The target is a TfoX N-terminal domain-containing protein.

Target sequence: MTVDELFERASRRLVRGPGVEQGRMLHAVGLRVAGGKYFAFVTGGQLVVKLPAGRVAELIASREGIPFSAGKGRPMKEWVGLRPRDEAACAAYLREARKFVAGESLVPG

Starting binder sequence: MSEEEKEVLKLIEEILKYAKKLMKEGDFTVTKKSAKAQQKLMELAKNNEKYQQIAKKRLGPHMAKYADFADEHLEKIKKELKQ

Computed backbone of the complex, before any changes:
Amino acid sequence: MTVDELFERASRRLVRGPGVEQGRMLHAVGLRVAGGKYFAFVTGGQLVVKLPAGRVAELIASREGIPFSAGKGRPMKEWVGLRPRDEAACAAYLREARKFVAGESLVPG
Amino acid sequence: MSEEEKEVLKLIEEILKYAKKLMKEGDFTVTKKSAKAQQKLMELAKNNEKYQQIAKKRLGPHMAKYADFADEHLEKIKKELKQ
Repeated sequence: MTVDELFERASRRLVRGPGVEQGRMLHAVGLRVAGGKYFAFVTGGQLVVKLPAGRVAELIASREGIPFSAGKGRPMKEWVGLRPRDEAACAAYLREARKFVAGESLVPG
Repeated sequence: MSEEEKEVLKLIEEILKYAKKLMKEGDFTVTKKSAKAQQKLMELAKNNEKYQQIAKKRLGPHMAKYADFADEHLEKIKKELKQ
């Protein structure tokens, strides 16, 4: 099962519950907190999620995560590429990212 | 090159142009055109590995920055899409 298929299955369950929506992101569909921030999408066979910078650095250091860059620029500090092996792993990363951006959206701004 | 592949390349160029107008120029009038171009590209690439790879190479690197921008301007984008 491809990362795209794992994401589709995990995201379908999340969207059925409260507080998560889909939205278009250039060439693909991403997930966002309802009325809030995007936290996940798939591109190039990788799940790309938004996480705190320290967590992104940990994942890259352990080689579990792959640096994700915008264009020709430096790697994004709060976005990381991942290759979950199954739907459960995919869903766990999605929940972690959702939790991060939901906490982030509680900040006035 | 096929006519379909030419359209894929054209859509990618349009999406990049619209992203620049939105993110660098603050021009939200292109929001509907950008959304339509993105939808068409997704339809054409749905079952075509070559088009998926082209789109990933050209647009994939911009997705996270676009997401952060869209988050910052959510209400403006919503308003433009409703018109």

All structures and outcomes here are computed rather than measured, with each effect judged by comparing predicted interfaces.

The first step, G60Y in helix 3 of the binder, decreases predicted affinity relative to the starting design, which remains the reference. The glycine lightly brushes target H27, T43 and F68, whereas the tyrosine variant cannot be placed reliably on the target. A bulky ring probably lacks room where the helix passes so close.

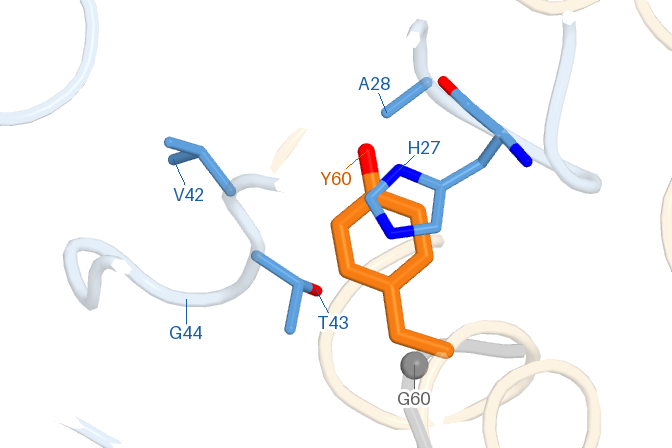
G60Y overlaid on the reference pose near target H27, T43 and G44, with the old side chain gray, the new one orange and target residues blue. Throughout, dashed lines are the polar contacts of just the one model drawn; the description keeps to bonds found in a majority of the models.

M63Y/K65F is predicted to diminish binding and is set aside. In the reference, binder M63 rests against target M25, H27 and F41, and binder K65 against target A70. The variant has no dependable binding geometry. Rigid rings may fit less easily than these flexible chains, though either mutation could be responsible.

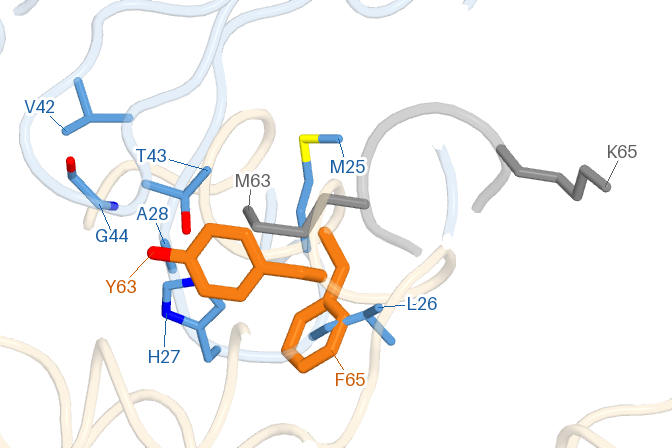
M63Y/K65F overlaid on the reference pose, with target M25, L26, H27 and T43.

With Q39E/D71N, predicted affinity increases sharply. Binder Q39, in helix 2, only grazes target R24, while glutamate lies against it and offers a complementary charge. In helix 3, N71 keeps the aspartate's contact with target K37 and its hydrogen bond to the backbone of target Y38, and adds packing against Y38. The gain comes despite lost contacts between binder I15 and target L26 and between binder A64 and target F41. The two mutations cannot be credited separately, and both enter the new reference.

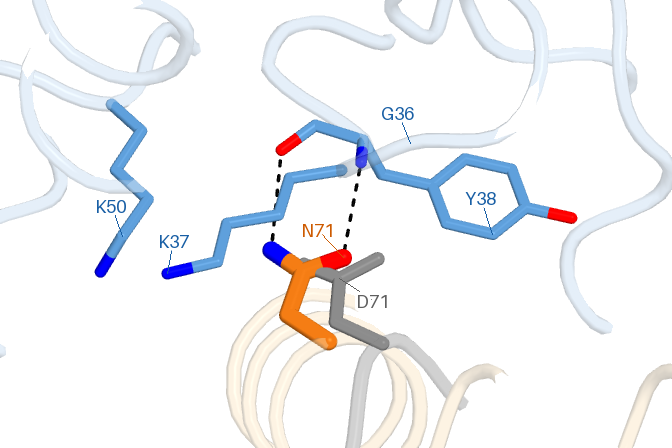
D71N beside target G36, K37, Y38 and K50.

K56V, in helix 3, is predicted to boost binding and is carried forward. The lysine forms a salt bridge with target D4 and leans on target H27, while valine only skims target H27, T43 and G44. These contacts do not explain the gain, although holding a long, mobile lysine in place may cost more than its salt bridge repays.

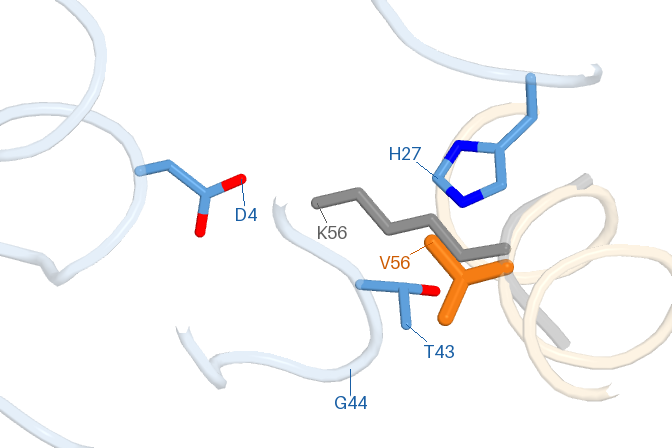
K56V with target D4, H27, T43 and G44.

At the same position, V56H lowers predicted affinity, so valine stays. Histidine presses against target T43 and G44, forming hydrogen bonds to T43 and the G44 backbone, but binder M63 loses touch with target L26. The new polar contacts may come at the expense of hydrophobic packing nearby.

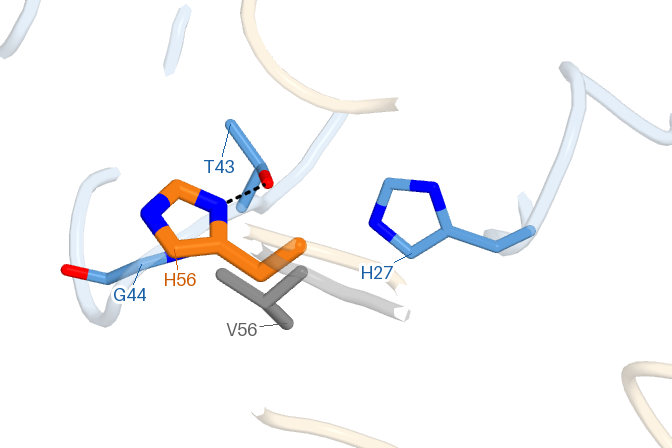
V56H with target H27, T43 and G44.

Predicted affinity falls steeply with Q38W/P61E, and neither mutation is kept. Binder Q38, in helix 2, lies against target R24 and L26 and hydrogen-bonds to the L26 backbone, while binder P61, in helix 3, grazes the target loop from S69 to G71. The variant's placement is too uncertain to read contacts from. Loss of the glutamine's hydrogen bond is one plausible cause, but removing the proline may also matter.

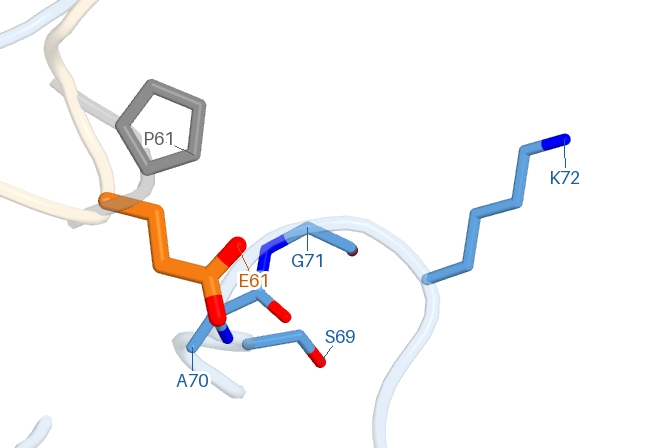
P61E overlaid on the reference pose beside target S69, A70, G71 and K72.

V56R/D68S is predicted to diminish binding greatly, leaving the reference unchanged. Binder D68, in helix 3, forms a salt bridge with target K50 and both hydrogen-bonds to and packs against target W79. The short, neutral serine does none of this and merely brushes target M76. Binder R56 reaches target H27 and binder K78 gains a hydrogen bond to the backbone of target G35, but binder M63 and A64 lose target L26 and W79, respectively. The missing aspartate interactions are a likely cause, though this step does not isolate them.

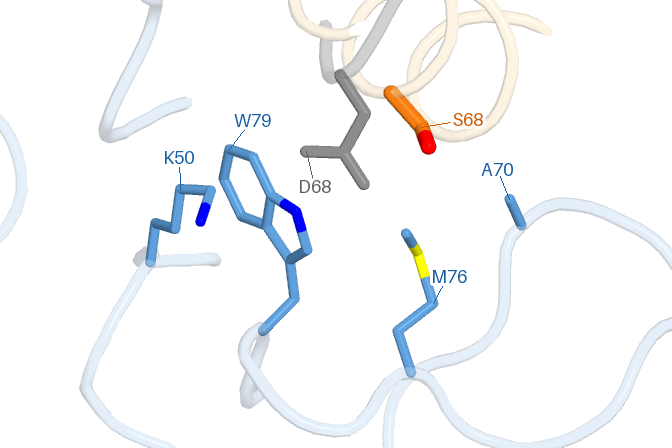
D68S with target K50, A70, M76 and W79.

M63L decreases predicted affinity and is dropped. Leucine retains the methionine's contacts with target M25, L26, H27, F41 and T43 and adds target A28, while binder I15 regains target L26. The contacts alone give no reason for the decline. Perhaps unbranched methionine follows this uneven surface with less strain.

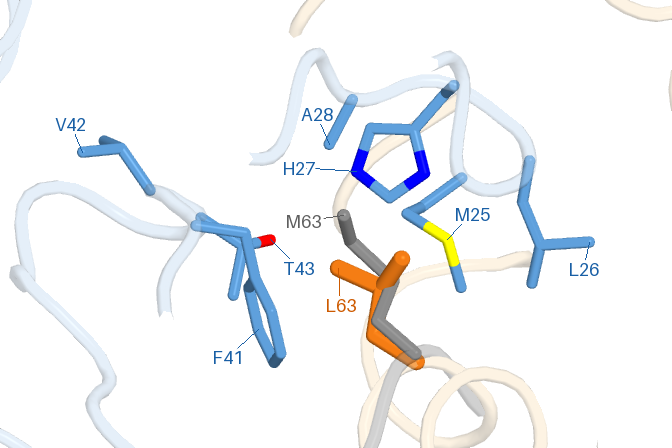
M63L among target M25, L26, H27, A28, F41 and T43.

Y66W/K78G, both in helix 3, raises predicted affinity and becomes the reference. Like tyrosine, tryptophan sits against target L26, and its larger ring may cover that hydrophobic side chain better. Glycine gives up the lysine's faint contact with target G35, and binder A64 recovers its packing against target F41. Either mutation, or both, could supply the benefit.

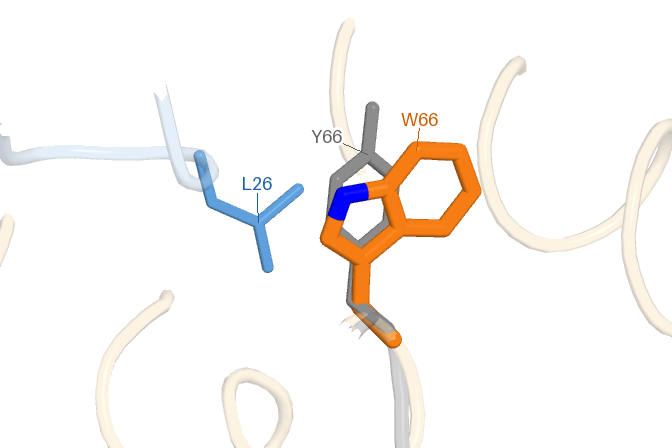
Y66W beside target L26.

A35S/V56L brings a large decrease in predicted affinity and is discarded. Binder position 35, in helix 2, only grazes target R24 with either side chain. Leucine at 56 fits more closely than valine against target H27, T43 and G44, yet binder L59 loses target L26 and binder M63 loses target M25 and L26. As with histidine, extra bulk at 56 may disturb neighboring packing, although an effect of the serine cannot be excluded.

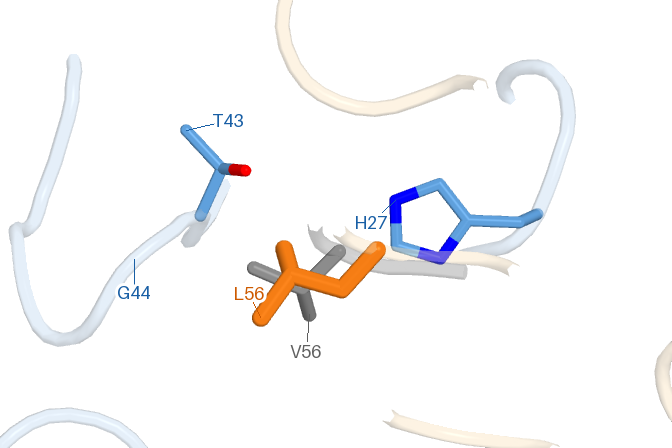
V56L with target H27, T43 and G44.

Q38N/A55L is predicted to weaken binding substantially, and the reference stands. Asparagine, one carbon shorter than glutamine, hydrogen-bonds to the backbone of target H27 instead of L26. In helix 3, binder A55 sits against target H27, whereas leucine finds no stable partner. Binder W66 gains target H27, but binder M42 loses target R24 and A28, and binder L59 loses target L26. Together the mutations appear to change how this target loop seats between the helices.

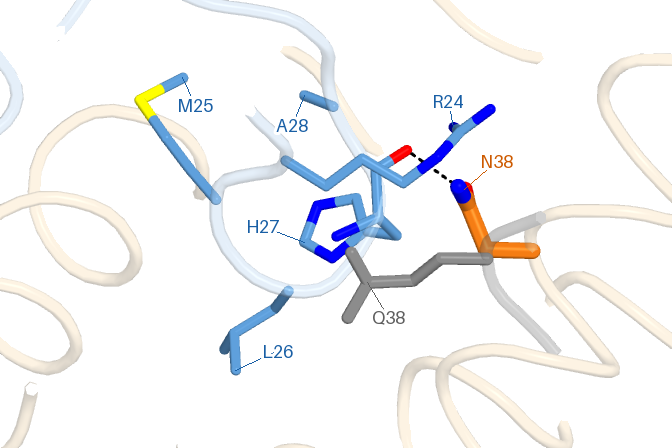
Q38N beside the target segment from R24 to A28.

With A64P/W66Y, predicted affinity drops sharply, and the pair is not retained. Proline keeps the alanine's contacts with target F41, F68, M76 and W79, and tyrosine still meets target L26. Binder A67 gains target M25 while binder L59 loses target L26, modest changes for so large an effect. Proline may distort helix 3 because it cannot donate a backbone hydrogen bond, and giving up the tryptophan may add to the cost.

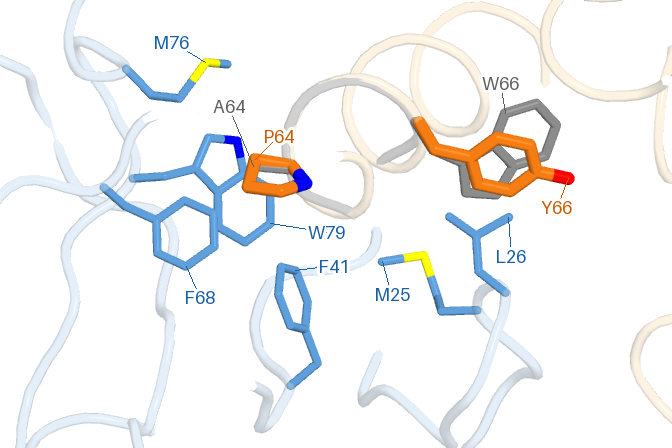
A64P/W66Y with target L26, F41, F68, M76 and W79.

A35G/L59F greatly diminishes predicted binding and is set aside. Glycine still skims target R24, and phenylalanine, in helix 3, meets target L26 and H27 as leucine does. Elsewhere, binder V56 settles against target H27 and binder P61 gains a backbone hydrogen bond with target G71, but binder M42, M63 and A64 lose target A28, T43 and F41, respectively. The ring may shift the helices on the target, or glycine may loosen helix 2.

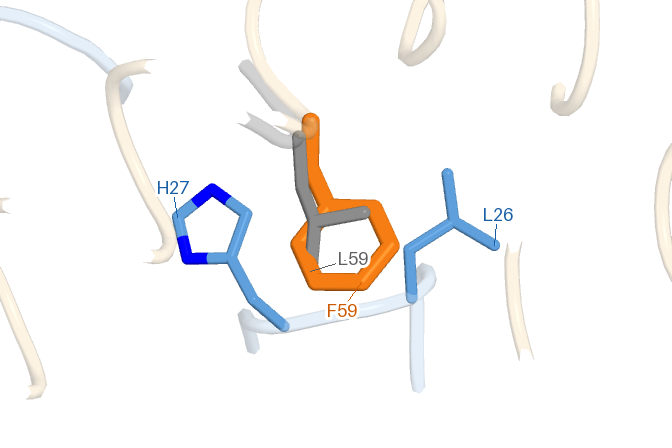
L59F beside target L26 and H27.

A64V alone causes a steep decrease in predicted affinity, so alanine remains. Valine touches the same target cluster of F41, F68, M76 and W79 and adds target A70, while binder Q38 loses target R24 and binder K65 loses target M76. The pocket seems sized for a methyl group, and a branched side chain probably props the helix away.

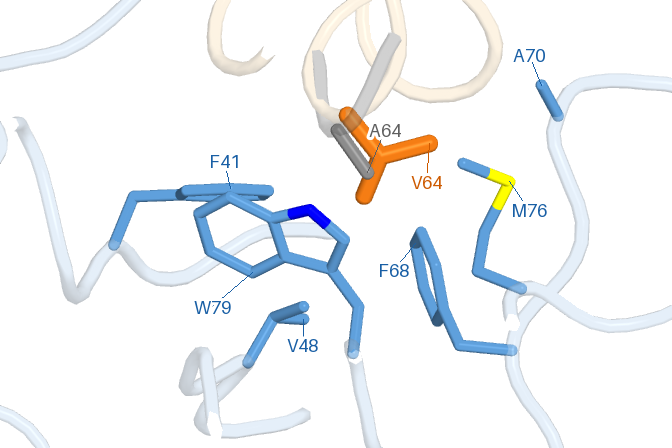
A64V among target F41, F68, A70, M76 and W79.

K65R/N71L is predicted to diminish binding severely and is not carried forward. In the reference, binder K65 lies against target A70 and M76, and binder N71 against target K37 and Y38. No trustworthy arrangement emerges for the variant. A leucine side chain cannot reproduce the asparagine's hydrogen bond to the target Y38 backbone, which may explain the loss, although the arginine could contribute.

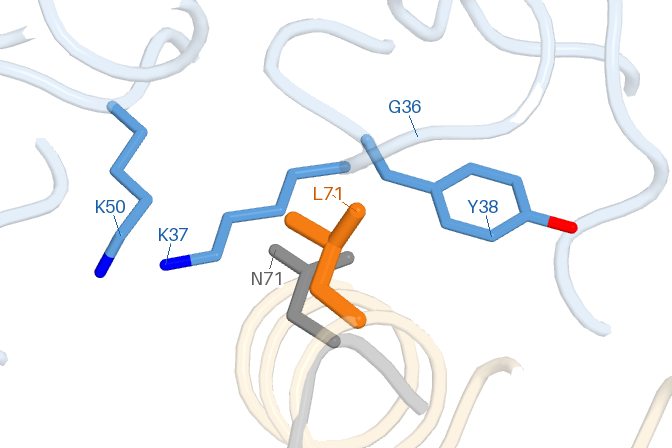
N71L overlaid on the reference pose near target G36, K37, Y38 and K50.

For G60P/A67G, predicted affinity is far below that of the reference, which is retained. Binder G60 passes close to target H27, T43 and F68, and binder A67 rests on target W79. The variant cannot be positioned with confidence. Both substitutions tend to destabilize helices, so damage to helix 3 is a reasonable inference.

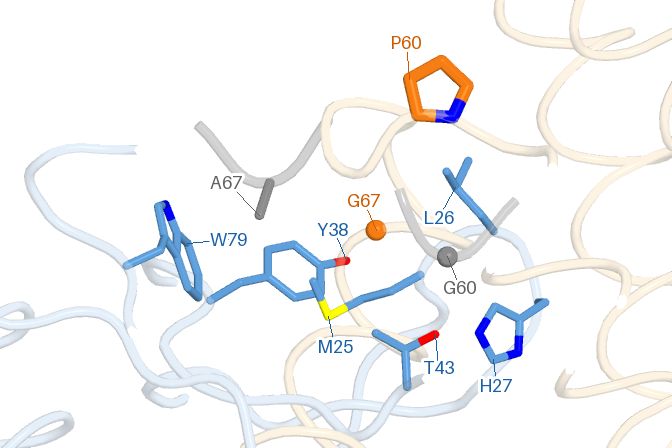
G60P/A67G overlaid on the reference pose, with target H27, Y38, T43 and W79.

The best design in the series carries Q39E/K56V/Y66W/D71N/K78G. Its interface is modelled with confidence, and its predicted affinity is far above that of the starting binder.

Final binder sequence: MSEEEKEVLKLIEEILKYAKKLMKEGDFTVTKKSAKAQEKLMELAKNNEKYQQIAVKRLGPHMAKWADFANEHLEKIGKELKQ

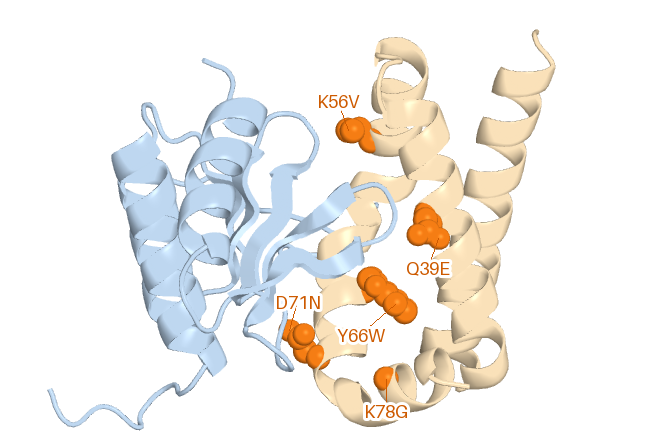
The whole final complex, with the target pale blue, the binder pale orange and side chains that differ from the start shown as orange spheres.

Against this target, the predictions favor a binder that surrounds target residues R24 to A28 with two helices. Binder L41, M42, A55, L59, M63 and W66 supply hydrophobic packing there, with flexible methionine preferred to leucine at 63. A small alanine at binder position 64 suits the pocket of target F41, F68, M76 and W79, and binder A67 also rests on W79.

Around this core, the favored side chains are polar groups of matching reach and charge. Binder Q38 and N71 hydrogen-bond to the target backbone at L26 and Y38, while binder E39 and D68 form salt bridges with target R24 and K50. These preferences come from paired mutations and are less certain individually.

The predictions favor compact valine at binder position 56 and disfavor a bulky ring at 60, branching at 64 and, more tentatively, new prolines in helix 3. Above all, they argue against adding local contacts at the expense of packing around target L26.